# Mutations in a nanobody directed at a bacterial HEPN domain-containing protein

Target, a bacterial HEPN domain-containing protein: MKTNLDLAHLLIRKAESDLAAVHRTITSEGPYDTGLFHCQQAVEKYLKALLAVHNINYPKIHDVTVLAELGEPFCPALSSLSFSLAEFNPFAVTIRYDDLDLDHEHSLPLLQEMLEKADQVRTIILNVLPEEIRPLTYK

Starting nanobody, numbered sequentially along the chain: DVQLQASGGGSVQAGGSLRLSCVASQNDIEDFVLGWYRQVPGSQRERVALIYDDVPTYAGSVEGRFTISRDNAKNSIYLQMNNLKPEDSAVYYCRAADDDDYWGQGTQVTVSS

Modelled complex:
């Protein structure tokens, strides 16, 4: 399990699991800060999978804007998003226990907005990945 | 904390070349995403080149003319700039990024017609 393609496939499966967690969070009506964290985690993992497919040892960082800058040559659509990937960075830190105002003040609309944006990133990245590592549900 | 010291700027005629250098105060720059950015007064900083794991990427406006490189033993990042144009005139900043950002103080490049 040490090929670049195997690593990318693992990252894609983990990103899909993160998005599944967001959907469950919406259905269970919270906690929405956990859902936001999973949105960021999914985007981070899709970007890292893009780098891994191209034999780049991806940096061990959470800043998705830096990851996207590195990935742009392989996925030019990243520069055409109608929103900034920096919007995900605030959710990169584990905030499950240290921001009660975030739990109280965040609403379902914010989580739905960030999920929609994460799905856009998912779509443009999966479109440039080899078919063999795309999620089966993508077909 | 990482401190970055940029140098190598100057004045050159169009078509000329310059080599920028940036020295990091800390070892282990190999773990950072390293880059060069430039800024014209009144504008936002623009990405010029990035390098991670010896894989460079470039802005379209400089591709084929500029080369980013690094020397881990000297804790240094370089930007070789060839076939310079007046629109390349700017203050150039080196960057080292992980989850934190570190920036050099900048070095002025001026390209005259």
């Amino acid at each position: 399990m040490k090929t670049n393609l195997d690593l990318a496939h693992l990252l894609i499966r983990k990103a899909e699991s993160d998005l599944a967690a967001v959907h469950r969070t919406i259905t269970s009506e919270g906690p929405y800060d956990t859902g936001l964290f999973h949105c960021q985690q999914a985007v981070e993992k899709y970007l890292k999978a893009l780098l891994a497919v191209h034999n780049i040892n991806y940096p061990k960082i959470h800043d998705v804007t830096v990851l996207a800058e590195l990935g742009e040559p392989f996925c030019p659509a990243l520069s055409s998003l109608s929103f900034s990937l920096a919007e995900f960075n605030p959710f990169a830190v584990t905030i499950r226990y240290d921001d009660l105002d975030l739990d109280h003040e965040h609403s379902l609309p914010l989580l739905q907005e960030m999920l929609e944006k994460a799905d856009q990133v998912r779509t443009i990245i999966l479109n440039v990945l080899p078919e063999e590592i795309r999620p089966l549900t993508y077909k | 904390d990482v401190q970055l010291q940029a140098s190598g700027g100057g004045s050159v005629q169009a078509g000329g070349s310059l080599r920028l250098s940036c020295v990091a105060s800390q070892n282990d720059i190999e773990d950072f995403v390293l880059g060069w950015y430039r800024q014209v007064p009144g504008s936002q900083r623009e990405r010029v080149a990035l390098i991670y794991d010896d894989v460079p990427t470039y802005a379209g406006s400089v591709e084929g003319r500029f080369t980013i490189s690094r020397d881990n033993a000297k804790n240094s990042i370089y930007l070789q700039m060839n076939n310079l144009k007046p629109e390349d005139s700017a203050v150039y900043y080196c960057r080292a990024a992980d989850d934190d950002d570190y920036w050099g103080q900048g070095t002025q490049v001026t390209v005259s017609s």

All structures and binding changes described here were predicted by computer, and none was measured experimentally.

## The CDR2 and CDR3 contacts

The first variant carried Pro56Thr in the nanobody's CDR2, where the proline had no lasting contact with the target. According to the prediction, it bound about as well as the starting design, which remained the current lead. The threonine also stayed clear of the target. Nanobody Tyr52 and Asp53 stopped packing against target Asn57, at no evident cost.

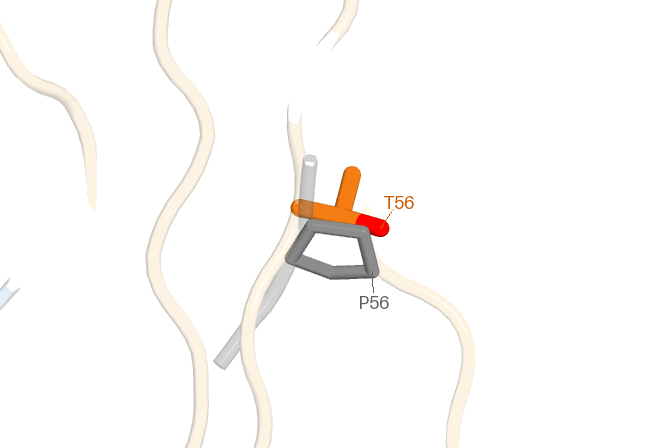
Pro56Thr, with the old side chain in gray and the new one in orange; target residues, blue in the close-ups, are too distant to appear here. Dashes in these pictures mark polar contacts in a single prediction; the discussion ignores those that don't recur across predictions.

Asp99Met replaced a CDR3 aspartate that lay against target Ile61 and hydrogen-bonded to the backbone of target His62 and Asp63. In this variant, the modelled interaction was weakened. The nanobody could not be placed reliably, perhaps because methionine cannot reproduce the hydrogen bonds of a carboxylate.

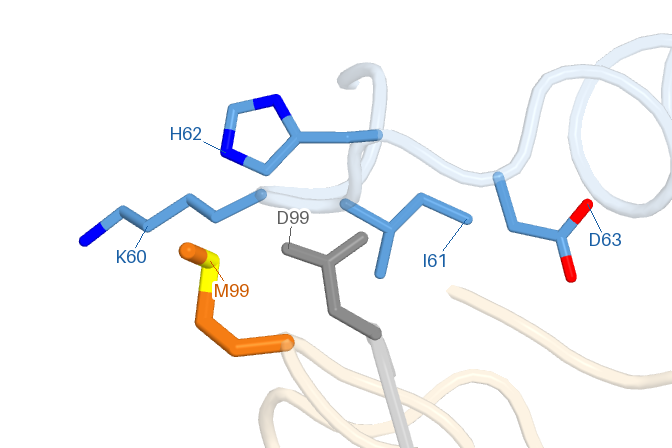
Asp99Met beside target Lys60, Ile61, His62 and Asp63.

Asp98Glu lengthened the neighbouring CDR3 residue, which only grazed target Ile61 and Asp63. The variant was expected to show weaker binding than the current lead, and its position on the target was uncertain. Since the charge was unchanged, the extra length may have been the difficulty.

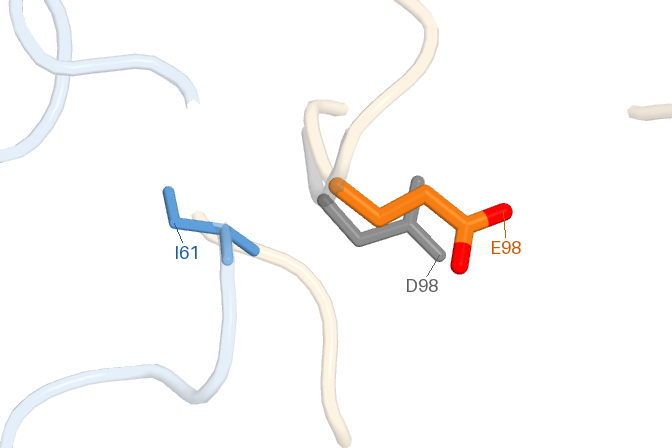
Asp98Glu near target Ile61.

Tyr52His and Asp53Asn were introduced together in CDR2. The tyrosine had packed against target Asn57, Tyr58 and Pro59, while the aspartate had touched and hydrogen-bonded to Asn57. The prediction had this variant binding worse than the current lead. No dependable arrangement emerged, and the effects of the smaller ring and the lost charge could not be separated.

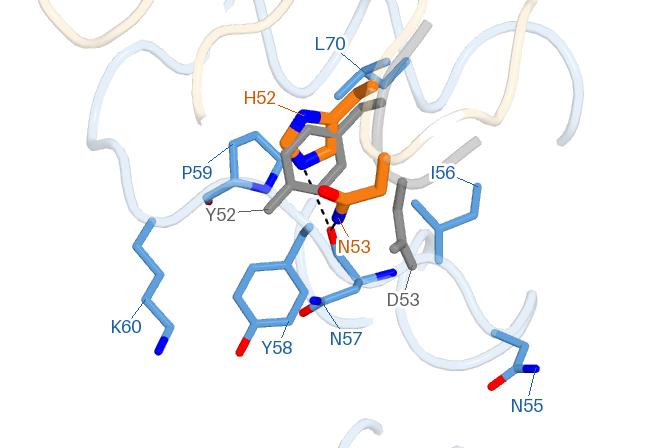
Tyr52His and Asp53Asn with the target loop from Asn55 to Lys60, and Leu70.

Tyr52Leu alone put a branched aliphatic group in place of the ring resting on target Asn57, Tyr58 and Pro59. The computed interaction was greatly weakened, and no trustworthy complex was obtained. This target loop may suit a flat ring with a polar group, and leucine offers neither feature.

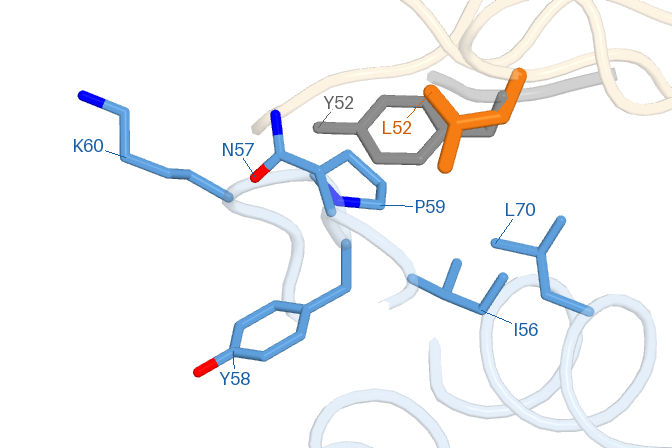
Tyr52Leu with target Ile56 to Lys60, and Leu70.

The next variant combined Thr57Met, at a CDR2 residue touching target Pro73, with Asp99Gln, at the aspartate that bonded to the backbone of target His62 and Asp63. Binding was expected to be weaker than in the current lead. The binding geometry was unresolved, and either longer side chain could have been responsible, although both replacements of Asp99 had now removed its charge and fared poorly.

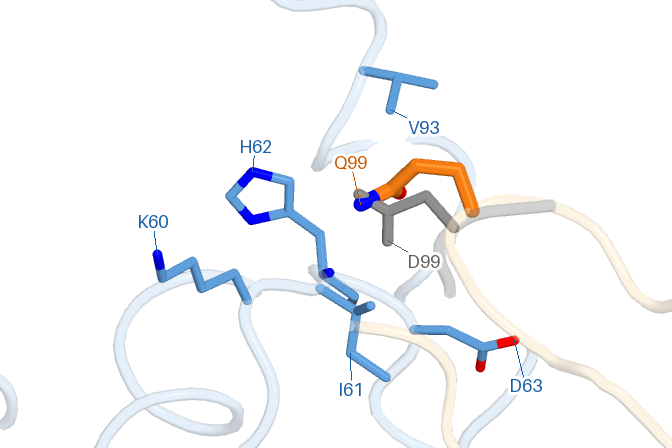
Asp99Gln, one of the two mutations, with target Lys60 to Asp63, and Val93.

Asp98Lys reversed the charge of the CDR3 residue that brushed target Ile61 and Asp63. According to the prediction, the variant bound worse than the current lead, with no well-defined placement. Lysine and glutamate had thus both been unfavourable despite their opposite charges, which pointed toward length as the shared problem.

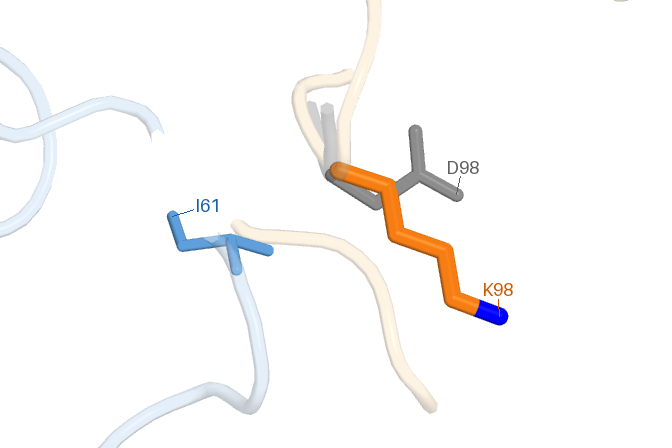
Asp98Lys near target Ile61.

## The target helix and its flanking loop

Leu50Gly removed a CDR2 side chain that packed against Glu69 and Leu70 in the target helix. The predicted interaction was weakened, and the nanobody's location became doubtful. Glycine probably left a gap in the nonpolar packing and may also have made the backbone more flexible.

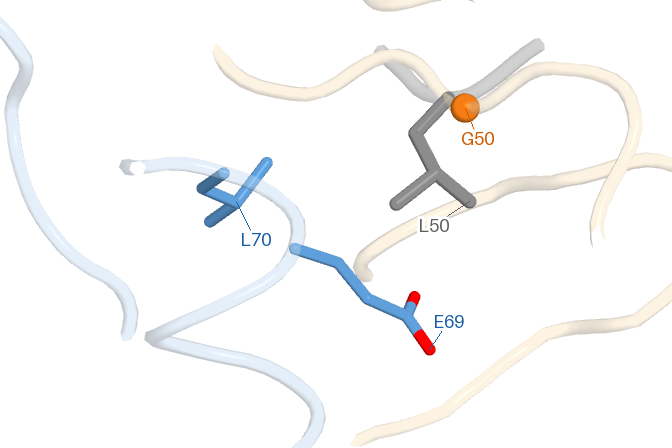
Leu50Gly opposite target Glu69 and Leu70.

Val55His in CDR2 was paired with Asp98Gly in CDR3. The valine had scarcely reached target Ile56, and the aspartate had been just as marginal at target Ile61 and Asp63. The variant was expected to show stronger binding and became the current lead, carrying both mutations forward. His55 packed against Ile56, while Gly98 remained peripheral. The added ring contact could have helped, as could a smaller, uncharged residue near the acidic Asp63, but neither mutation was tested alone.

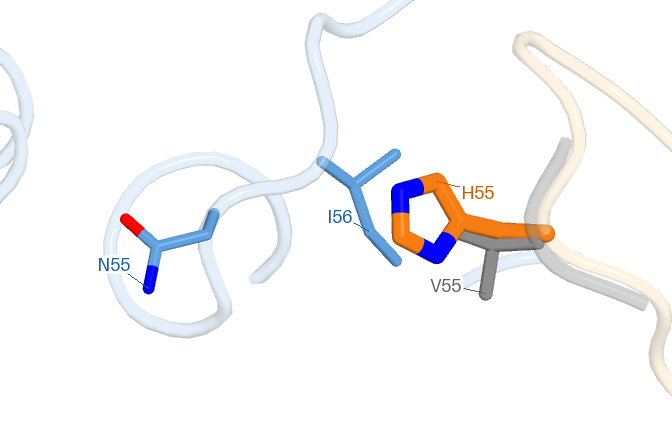
Val55His, one of the two mutations, beside target Asn55 and Ile56.

Ala97Leu enlarged a CDR3 residue that touched target Val66. According to the prediction, it bound better than the current lead and took its place. Leu97 reached both Ile61 and Val66, plausibly covering a hydrophobic patch too wide for alanine.

Other contacts shifted as well. Target Glu69 lost its hydrogen bond with nanobody Tyr37 and its salt bridge with Arg95, pairing instead with framework Arg47. Nanobody His55 gained packing against target Phe74 and a hydrogen bond to the Leu70 backbone, while nanobody Asp99 no longer lay against Ile61.

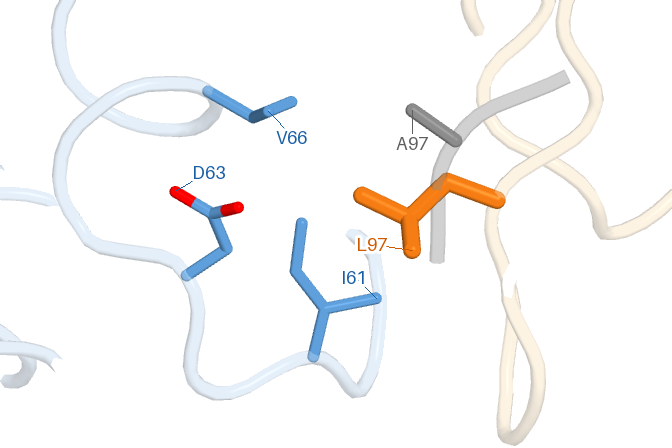
Ala97Leu with target Ile61, Asp63 and Val66.

Gly98Asn restored a short side chain at the CDR3 position that now only skimmed target Ile61. In this variant, the modelled interaction was essentially preserved, and the current lead kept its glycine. Asparagine made the same slight contact, suggesting that a short, neutral residue was tolerated without adding anything.

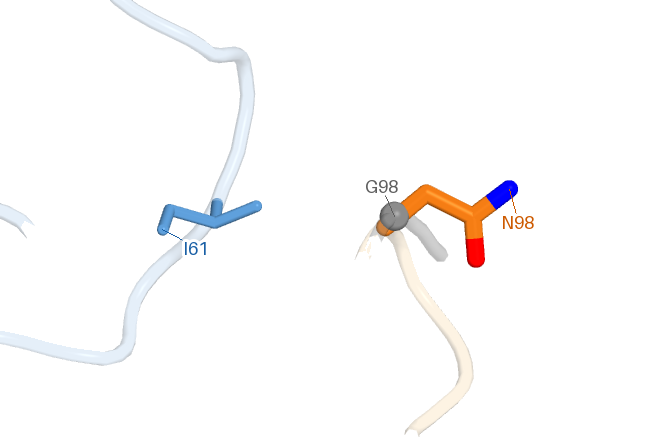
Gly98Asn near target Ile61.

## Residues facing target Pro59, Leu70 and Pro73

Val33Pro in CDR1 was combined with Tyr52Arg in CDR2. The valine had packed against target Pro59, Val66 and Leu70, and the tyrosine against Asn57, Tyr58, Pro59 and Leu70. The variant was expected to bind far more weakly than the current lead, and it could not be positioned with confidence. Proline may have distorted the backbone, or the long, charged arginine may have suited this largely nonpolar surface poorly.

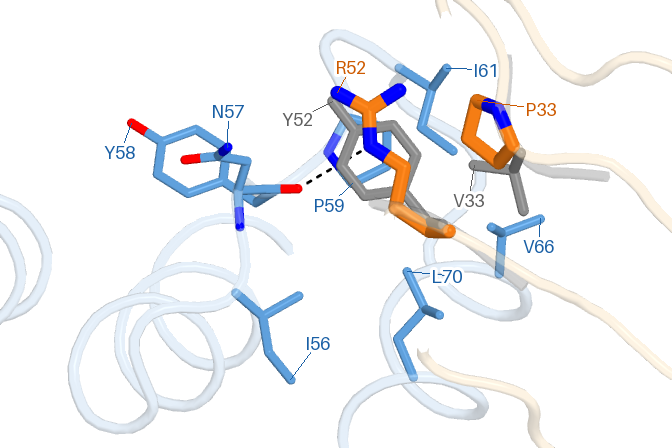
Val33Pro and Tyr52Arg with target Ile56 to Pro59, Ile61, Val66 and Leu70.

Thr57Gln lengthened a CDR2 residue that by then rested on both Leu70 and Pro73 of the target. The prediction had it binding much worse than the current lead, with no reliable model of the complex. A long polar side chain probably fitted badly against two nonpolar residues that had accommodated a compact, branched one.

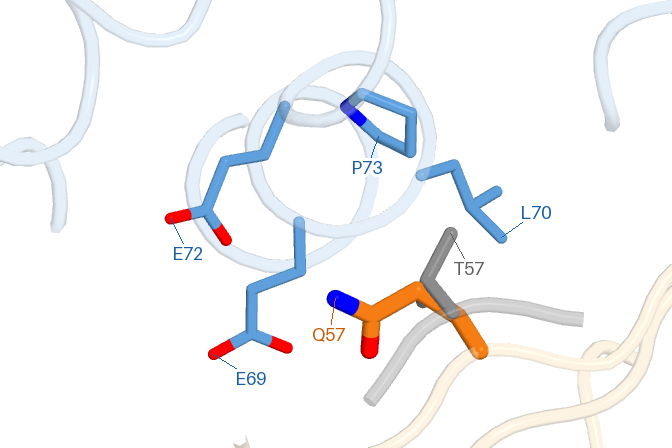
Thr57Gln facing target Glu69, Leu70, Glu72 and Pro73.

Tyr52His was then made alone, replacing the ring that contacted target Asn57, Tyr58, Pro59 and Leu70. The computed interaction was strengthened, and this variant became the current lead. His52 gave up packing against Asn57 and Tyr58, kept Pro59 and Leu70, and hydrogen-bonded to the Asn57 backbone. A smaller polar ring may have fitted the site more comfortably. The earlier variant containing His52 had also carried Asp53Asn and lacked the mutations retained since, so either difference could explain its poorer result.

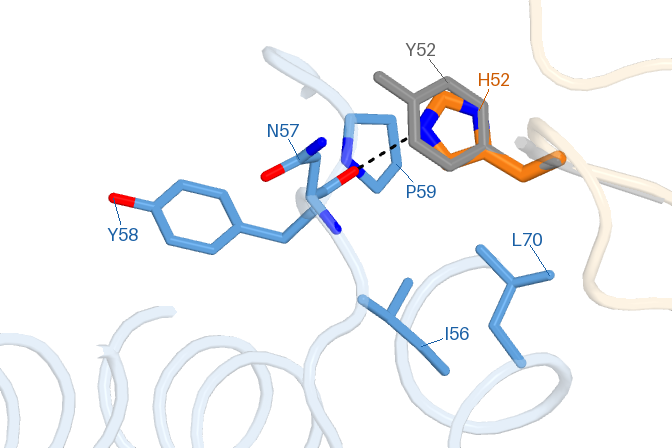
Tyr52His with target Ile56 to Pro59, and Leu70.

Val33Thr was paired with Gly98Gln. The CDR1 valine had packed against target Pro59, Val66 and Leu70, whereas the CDR3 glycine had hardly met Ile61. The variant was expected to show far weaker binding than the current lead. Thr33 retained only faint contact with its three partners, and Gln98 remained marginal. A hydroxyl in this hydrophobic patch was a plausible cause, but glutamine also resembled the long residues already disfavoured at position 98.

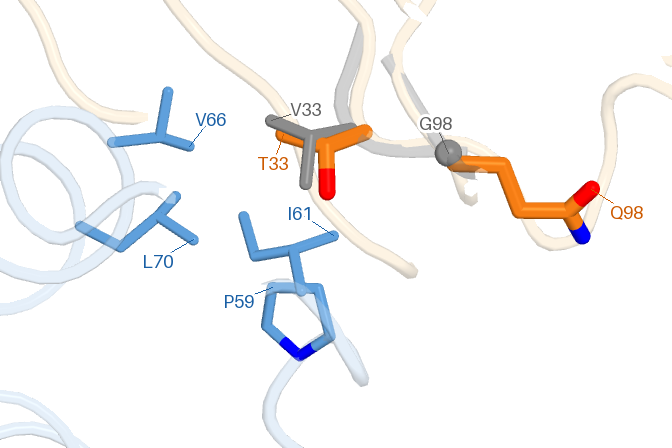
Val33Thr and Gly98Gln with target Pro59, Ile61, Val66 and Leu70.

Asp54Gly and Thr57Val were made together in CDR2. The aspartate had no persistent target contact, and the threonine lay against target Leu70 and Pro73. According to the prediction, the variant bound better, and it became the current lead with both mutations. Val57 kept the same partners, Gly54 stayed away from the target, and nanobody Asp53 gained a hydrogen bond to target Asn57. Valine offers threonine's shape with a fully nonpolar surface, and glycine may have let the loop adjust, but their contributions were not isolated.

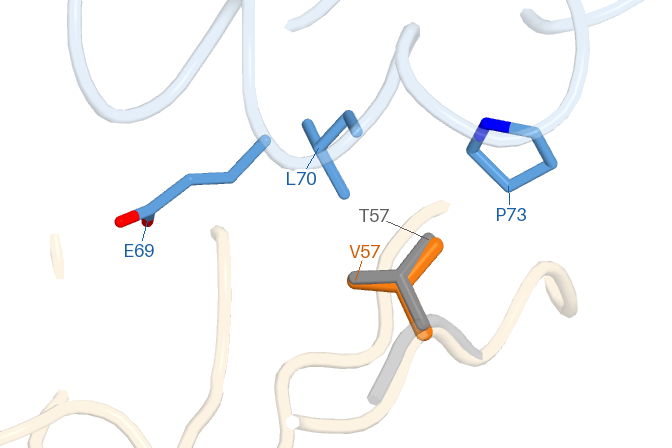
Thr57Val, one of the two mutations, facing target Glu69, Leu70 and Pro73.

His52Tyr restored the original residue where histidine had bonded to the backbone of target Asn57 and packed against Pro59 and Leu70. The predicted interaction was weakened, so the current lead kept histidine. Tyrosine retained all of those contacts and added packing against Asn57 and Tyr58. The contacts therefore did not explain the preference, and the backbone hydrogen bond was not unique to histidine.

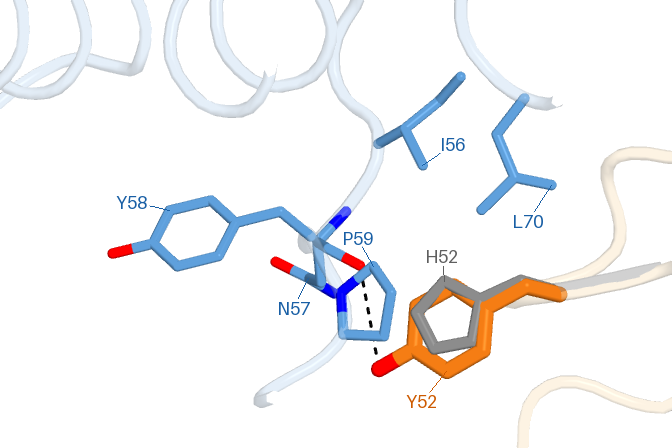
His52Tyr with target Ile56 to Pro59, and Leu70.

## The interface as a whole

The best design carried Tyr52His, Asp54Gly, Val55His, Thr57Val, Ala97Leu and Asp98Gly. Its interface was modelled with confidence, and it was predicted to bind far better than the starting nanobody.

Sequence of this design: DVQLQASGGGSVQAGGSLRLSCVASQNDIEDFVLGWYRQVPGSQRERVALIHDGHPVYAGSVEGRFTISRDNAKNSIYLQMNNLKPEDSAVYYCRALGDDDYWGQGTQVTVSS

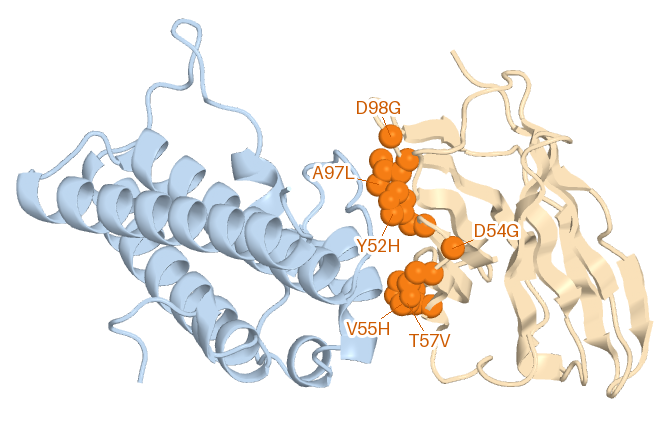
The whole complex, with the target in pale blue, the nanobody in pale orange and side chains that differ from the start as orange spheres.

The predictions favoured nonpolar coverage of target Pro59, Ile61, Val66, Leu70 and Pro73, supplied by nanobody Val33, Leu50, Val57 and Leu97. Along the target loop, they favoured a small polar ring at nanobody position 52, with histidine ahead of tyrosine. The preferred design also placed Asp53 in hydrogen-bonding reach of target Asn57 and His55 against target Ile56. Framework Arg47 provided the positive charge that paired with target Glu69 and Glu72.

In CDR3, the predictions favoured glycine or asparagine at position 98 and retention of Asp99, although that aspartate was not among the main contacts of the best design. They argued against long side chains at positions 57 and 98, leucine at 52 and glycine at 50. Proline or threonine at 33 and arginine at 52 also appeared unfavourable, though each was seen only alongside another mutation.